Scientist: The target is small ribosomal subunit protein uS8 from Gemmatimonadota: MSLNDPIADMLTRIRNACASKHRRVDMPLSKMKLEIARILKENNFIQDYRTVENEDGKHLLRVILKYAHGGQSVIRQTKRVSTPGLRKYVGAQEIPRVRNGLGMAILSTSKGIMSDRDARSSNTGGELLALVW

The starting minibinder is: LYERLLRVYRQVERLERQIKRSGGQEAYNLGLEQEDAAEELFRLFRRFAREHGDPEFSRLSKQAARAFTANQDFMPLLAEAMERARRVEAAA

This is the structural model for those sequences.
Amino acid sequence: MSLNDPIADMLTRIRNACASKHRRVDMPLSKMKLEIARILKENNFIQDYRTVENEDGKHLLRVILKYAHGGQSVIRQTKRVSTPGLRKYVGAQEIPRVRNGLGMAILSTSKGIMSDRDARSSNTGGELLALVW
Amino acid sequence: LYERLLRVYRQVERLERQIKRSGGQEAYNLGLEQEDAAEELFRLFRRFAREHGDPEFSRLSKQAARAFTANQDFMPLLAEAMERARRVEAAA
């Protein structure tokens, strides 16, 4: 299940932690997950992220979750789009608008991992990894 | 080393009490502060384990770290690890 799709695993861990009202969630570190966390932080979907070591010296990505007044998580939904079994690519003119701009799409492009906003301003398409709102 | 470890442990314990008396945004902010202190405590636990080589302390400290990572109640496990650290320090 998640071993074949580390991004789907990341999104699932985040959603489960938000549903349980946890302050943080840890997951195995990878460059891709670190870049996705950066995009989430820059767009105010998470409070923070950091790299930590577990008791065996292995590196983890720690995501600090963000909640609105009233206790509802800032991340409401996530959707994995491009998967190892069915990749999804879009051109710069085909990048979707998520919730009329209130959400975000995350793309893998030749210029790196970026948000839909950044991809549009760079006139760059790529692999549509996930939607967050 | 033991003195630093005890000081940081007391900080984590104090924050836990404050969190239990609070709610909402205050509890969340205190929780973030506690997590920073806990990260420092686990770094000190790893150093203490290396310097003393005590198998029981190593087991207890790893158990507490796993509970923390899993968002489980880690405070009783910290207390066990601290009691063992006290005994190891007293024997040194």
């Amino acid at each position: 299940m998640s071993l074949n799709d580390p991004i789907a695993d990341m999104l699932t861990r985040i959603r489960n932690a938000c549903a349980s009202k946890h302050r943080r969630v840890d997951m195995p570190l990878s460059k891709m997950k670190l870049e996705i966390a950066r995009i989430l932080k820059e767009n105010n979907f998470i409070q923070d992220y950091r790299t930590v070591e577990n008791e065996d010296g292995k590196h983890l990505l720690r995501v600090i979750l963000k909640y609105a007044h009233g206790g509802q998580s800032v991340i409401r939904q996530t959707k994995r789009v491009s998967t190892p079994g069915l990749r999804k690519y879009v051109g710069a003119q085909e990048i979707p608008r998520v919730r009329n701009g209130l959400g975000m799409a995350i793309l893998s492009t030749s210029k790196g991992i970026m948000s839909d906003r950044d991809a549009r301003s760079s006139n760059t398409g790529g692999e549509l990894l996930a939607l967050v709102w | 080393l033991y003195e630093r470890l005890l000081r940081v442990y007391r900080q984590v314990e104090r924050l836990e009490r404050q969190i239990k008396r609070s709610g909402g945004q205050e509890a969340y902010n205190l929780g973030l502060e506690q997590e920073d202190a806990a990260e420092e405590l686990f770094r000190l636990f790893r150093r203490f384990a290396r310097e003393h080589g005590d198998p029981e302390f190593s087991r207890l400290s790893k158990q507490a770290a796993r509970a923390f990572t899993a968002n489980q109640d880690f405070m009783p496990l910290l207390a066990e690890a601290m009691e063992r650290a006290r005994r190891v320090e007293a024997a040194a």

Colleague: All structures here, and all verdicts on binding, are computed rather than measured.

Scientist: Does Ala65→Arg with Thr69→Tyr, both in helix 3, make this a better binder?

Colleague: No, a worse one is predicted. Ala65 grazes target Glu55 and Thr69 rests against target Asp26. The variant has no reliable pose, and neither substitution can be singled out.

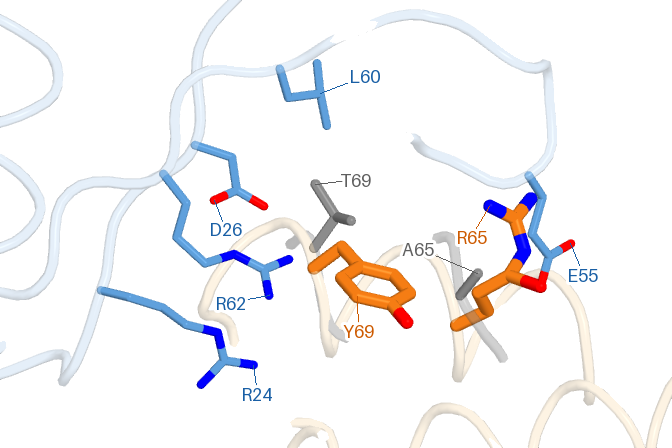
Ala65→Arg and Thr69→Tyr, with old side chains gray, new ones orange, and target Arg24, Asp26, Glu55, Leu60 and Arg62 blue. Dashes in these pictures mark polar contacts in a single prediction; the text follows the consensus of the predictions, so the two can differ.

Scientist: How would you classify Asn71→Asp, in a binder loop: enhancing, neutral or detrimental?

Colleague: Detrimental, by prediction. Asn71 touches target His22 and hydrogen-bonds to both backbone and side chain of target Arg24. Aspartate cannot be placed confidently, perhaps because it lacks the amide's hydrogen-bond donor.

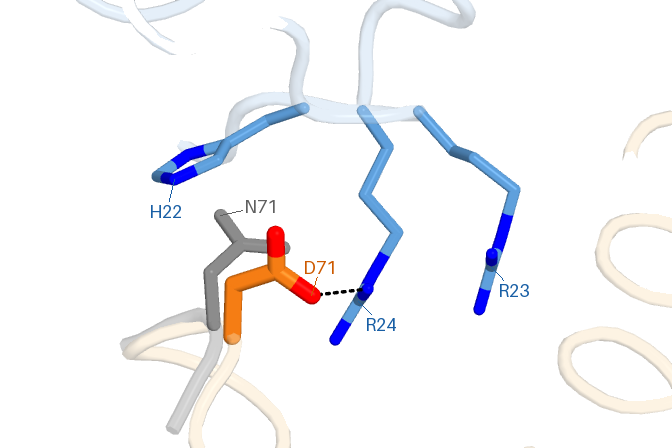
Asn71→Asp beside target His22, Arg23 and Arg24.

Scientist: Is binding enhanced by Glu39→Trp in helix 2?

Colleague: No, predicted binding is diminished. Glu39 forms salt bridges with target Arg50 and Arg62. No dependable pose emerges with tryptophan, which is bulky and cannot pair with those charges.

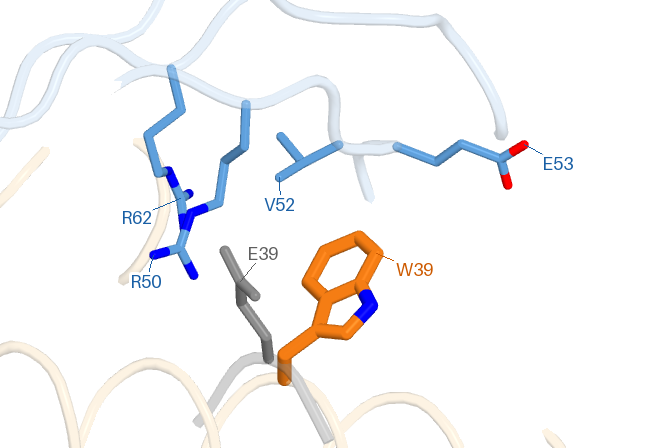
Glu39→Trp near target Arg50, Val52, Glu53 and Arg62.

Scientist: Any binding penalty from Ala65→His?

Colleague: None; it's a large predicted bonus, and this becomes the baseline. Where alanine only brushes target Glu55, histidine lies against target Asn54 and Glu55 and hydrogen-bonds to the Glu53 backbone. Its polar ring seems to fit this strand-to-loop turn. Binder Arg46 also gains a salt bridge to target Glu53, and binder Phe68 meets target Arg62.

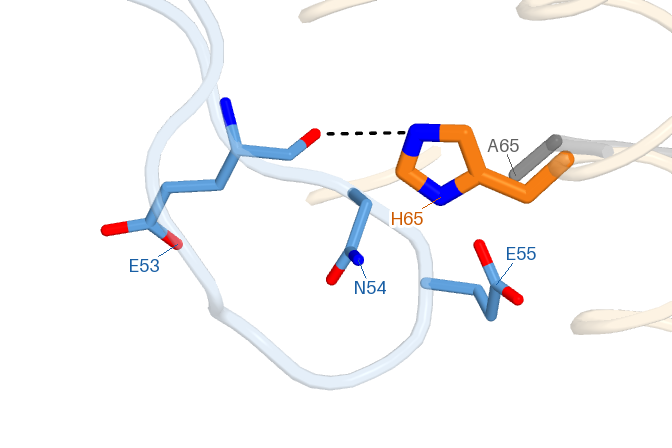
Ala65→His beside target Glu53, Asn54 and Glu55.

Scientist: How does Thr69→Trp compare with that baseline?

Colleague: It probably underperforms by a wide margin. Thr69 contacts target Asp26 while its backbone hydrogen-bonds to target Arg24. The variant yields no trustworthy pose; the indole may be too large here.

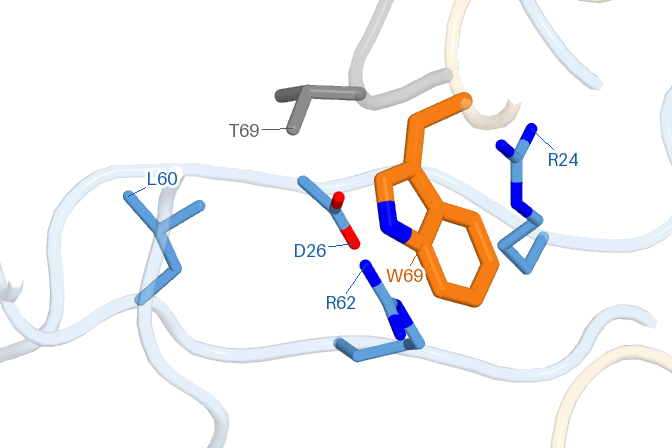
Thr69→Trp near target Arg24, Asp26, Leu60 and Arg62.

Scientist: What happens to affinity with Leu5→Ile and Glu39→Asp?

Colleague: Predicted affinity rises, and both join the baseline. Position 5, in helix 1, makes no lasting target contact either way. The shorter Asp39 keeps the salt bridge to target Arg62 but loses glutamate's contact with target Val52. That doesn't explain the gain, and neither substitution can take sole credit.

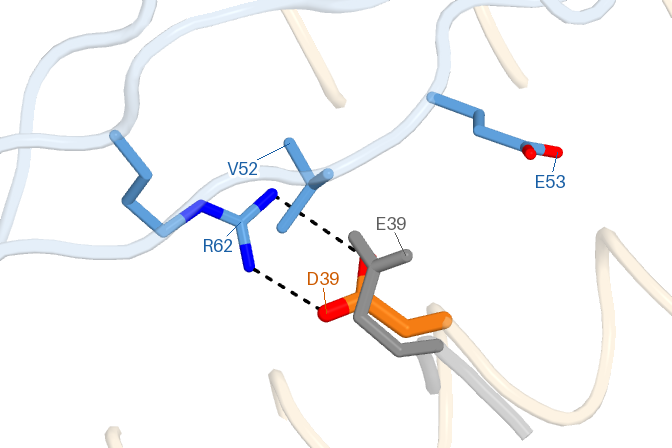
Glu39→Asp beside target Val52, Glu53 and Arg62.

Scientist: Does Gly31→Phe, in helix 2, make a better binder?

Colleague: No, a far worse one is expected. Glycine hardly reaches target Arg23, whereas phenylalanine presses on Arg23 and Arg24. Despite new contacts elsewhere, binder Glu35 loses its bridge to target Arg23, and binder Phe68 its packing against target Arg24. The ring may displace better partners.

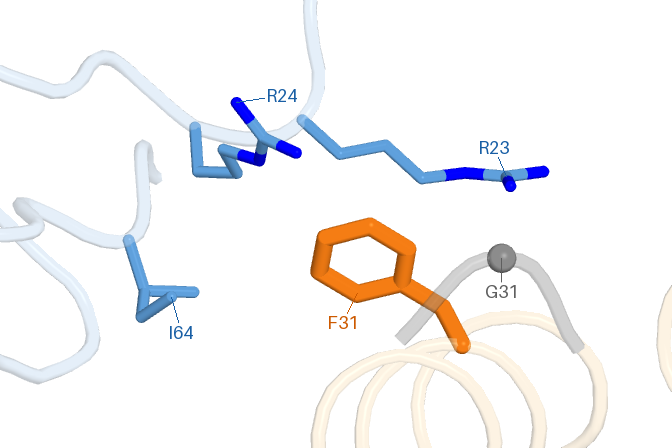
Gly31→Phe near target Arg23, Arg24 and Ile64.

Scientist: Is Leu32→Met with Lys62→Gly enhancing, neutral or detrimental?

Colleague: Detrimental, as modelled. In helix 2, methionine keeps leucine's contact with target Ile64 and adds target Arg23. In helix 3, glycine gives up lysine's salt bridge to target Asp56 and most of its contact with Glu55. That loss is a plausible cause, though the two effects aren't separated.

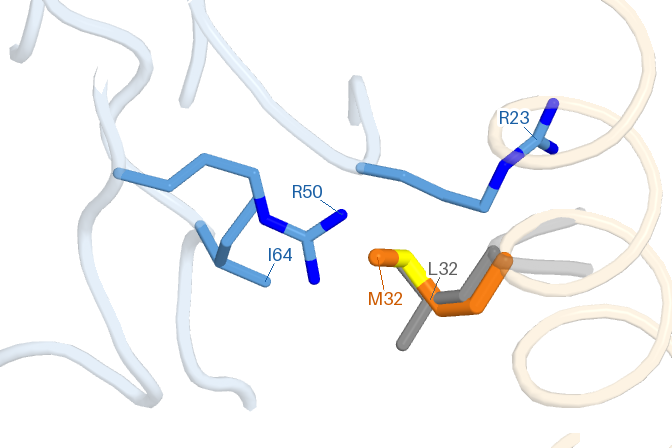
Leu32→Met beside target Arg23, Arg50 and Ile64.

Scientist: Is binding enhanced by Tyr28→Phe in helix 2?

Colleague: No, predicted binding is essentially unaltered, so Tyr28 stays. Both rings sit against target Arg23 and Tyr67. Phenylalanine loses the hydrogen bond to the target's Leu65 backbone but picks up Ile64, suggesting the ring matters more than the hydroxyl.

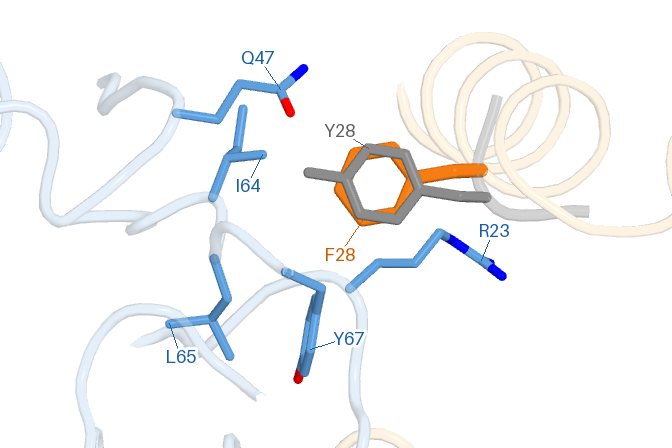
Tyr28→Phe among target Arg23, Ile64, Leu65 and Tyr67.

Scientist: Any penalty from Phe68→Leu in helix 3?

Colleague: Yes, a predicted penalty. The backbone hydrogen bond to target Arg24 survives, but packing against target Arg24 and Arg62 goes, as does binder Thr69's contact with target Asp26. An aromatic face likely suits these arginines better than a branched chain.

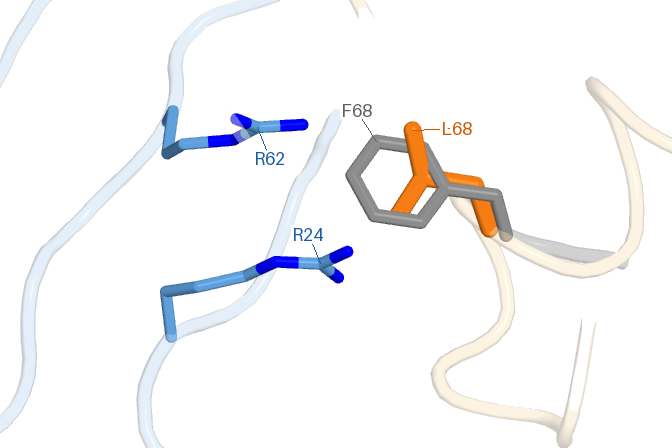
Phe68→Leu beside target Arg24 and Arg62.

Scientist: How does Gly31→Gln with Glu35→Gln, both in helix 2, compare with the baseline?

Colleague: It probably falls far short. Gln31, like glycine, only skims target Arg23. Gln35 trades salt bridges with target Arg23 and Arg24 for a hydrogen bond to Arg24, and touches target Arg62, which binder Phe68 leaves. The lost charge is a likely factor, but Gln31 may contribute.

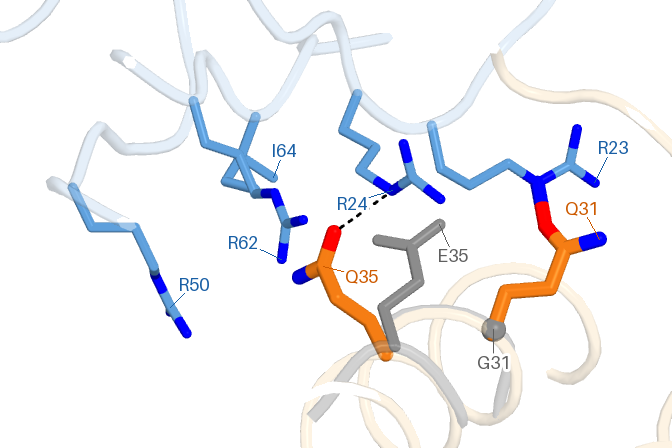
Gly31→Gln and Glu35→Gln near target Arg23, Arg24 and Arg62.

Scientist: What happens to affinity when Ala70→Asn enters helix 3?

Colleague: Computed affinity holds steady, and Ala70 is retained. Neither side chain consistently reaches the target.

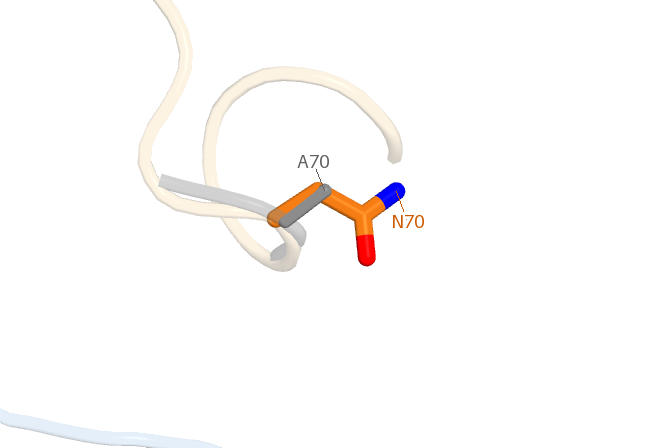
Ala70→Asn, with no target residue close enough to draw.

Scientist: Does Arg66→Tyr, also in helix 3, improve the binder?

Colleague: No, it's predicted to be worse. Tyrosine still leans on target Glu55 but cannot replace arginine's salt bridge to it, so charge appears to matter. Binder Thr69 also shifts from target Asp26 to Leu60.

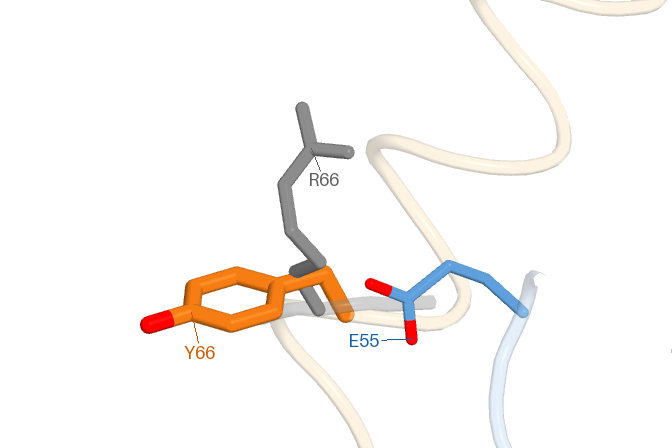
Arg66→Tyr beside target Glu55.

Scientist: How would you classify Leu32→Phe with Gln34→Val, in helix 2?

Colleague: Strongly detrimental in the predictions. Phe32 meets target Ile64 as leucine does, and Val34 loses glutamine's faint touch on target Arg23. Binder Phe68 parts from target Arg62, while binder Arg46 gains packing against target Glu53. These modest shifts don't clearly explain so large a drop.

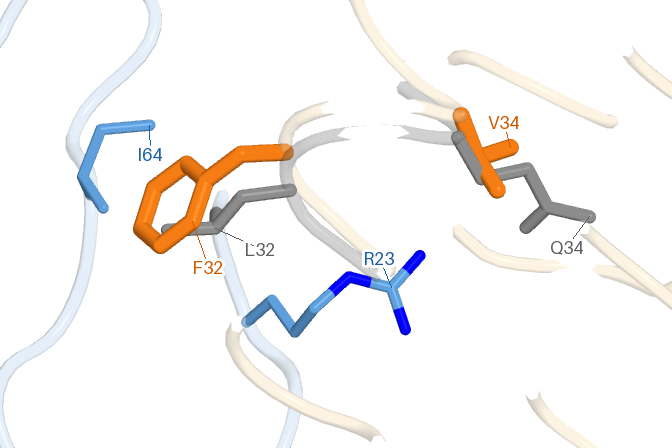
Leu32→Phe and Gln34→Val near target Arg23 and Ile64.

Scientist: Is binding enhanced by Ala27→Phe, in helix 2, together with Phe68→Leu?

Colleague: No, modelled binding is greatly diminished. Leu68 again keeps its backbone hydrogen bond but loses the packing against target Arg24 and Arg62. Leucine alone costs less, so Phe27 probably adds harm, though its contacts don't show why: like alanine, it merely grazes target Arg23.

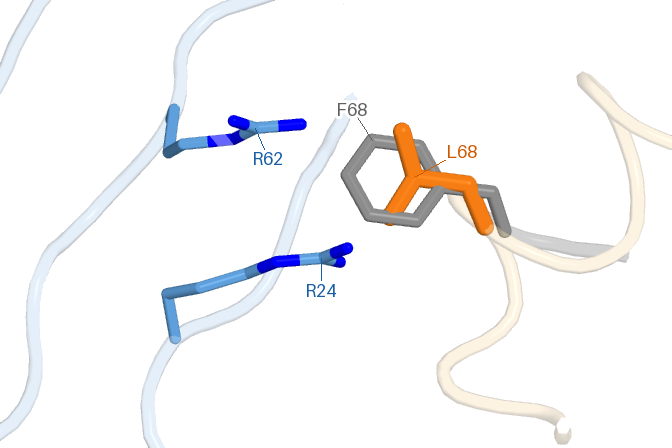
Phe68→Leu with target Arg24 and Arg62.

Scientist: Any penalty from Glu35→Lys?

Colleague: Yes, a heavy one is predicted. Glutamate pairs with target Arg23 and Arg24, and the lysine variant finds no convincing pose. A positive charge would presumably repel both arginines.

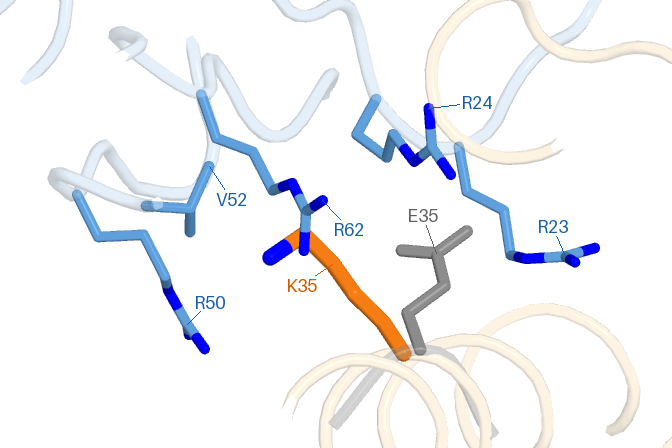
Glu35→Lys laid onto the baseline's pose, near target Arg23, Arg24, Arg50 and Arg62.

Scientist: How does Thr69→Tyr alone compare with the baseline?

Colleague: It probably underperforms badly. Tyrosine keeps the contact with target Asp26, reaches target Asn54, Glu55 and Leu60, and hydrogen-bonds to Glu55, but the backbone hydrogen bond to target Arg24 disappears. Accommodating a large ring may pull the backbone away, which would also fit the tryptophan result.

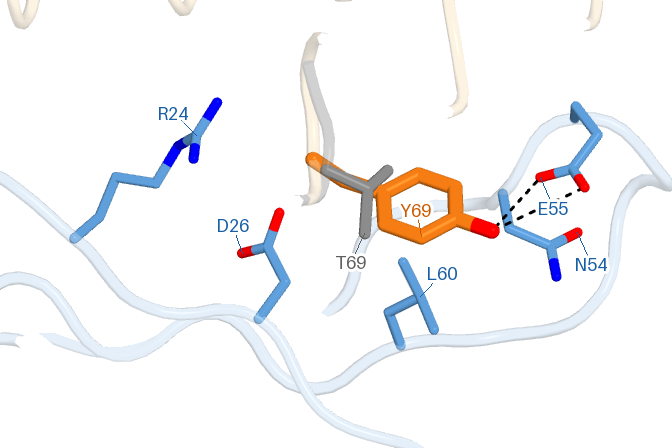
Thr69→Tyr among target Arg24, Asp26, Asn54, Glu55 and Leu60.

Scientist: Which design is best overall?

Colleague: The one carrying Ala65→His, Leu5→Ile and Glu39→Asp, predicted to bind far better than the start: LYERILRVYRQVERLERQIKRSGGQEAYNLGLEQEDAADELFRLFRRFAREHGDPEFSRLSKQAHRAFTANQDFMPLLAEAMERARRVEAAA

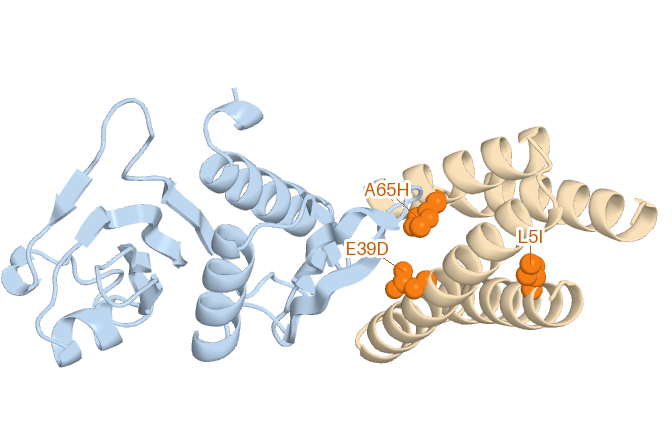
The final complex, with the target pale blue, the binder pale orange, and binder Ile5, Asp39 and His65 as orange spheres.

Scientist: So what does this target want from a binder?

Colleague: The predictions favor acidic side chains on helix 2 facing the target's arginines: Glu35 for Arg23 and Arg24, Asp36 for Arg50, and Asp39 for Arg62. Beside them, binder position 28 takes tyrosine or phenylalanine, and Leu32 covers target Ile64.

Along target residues 53 to 56, they favor binder His65, the clearest gain, supported by the positive charges of Arg46, Lys62 and Arg66. Around target Arg24, they favor the binder's aromatic Phe68, compact Thr69 and amide-bearing Asn71.

They disfavor removing or reversing paired charges, and placing large rings at binder positions 31, 39 or 69. Extra contacts don't appear to compensate for disturbing the network around target Arg23 and Arg24.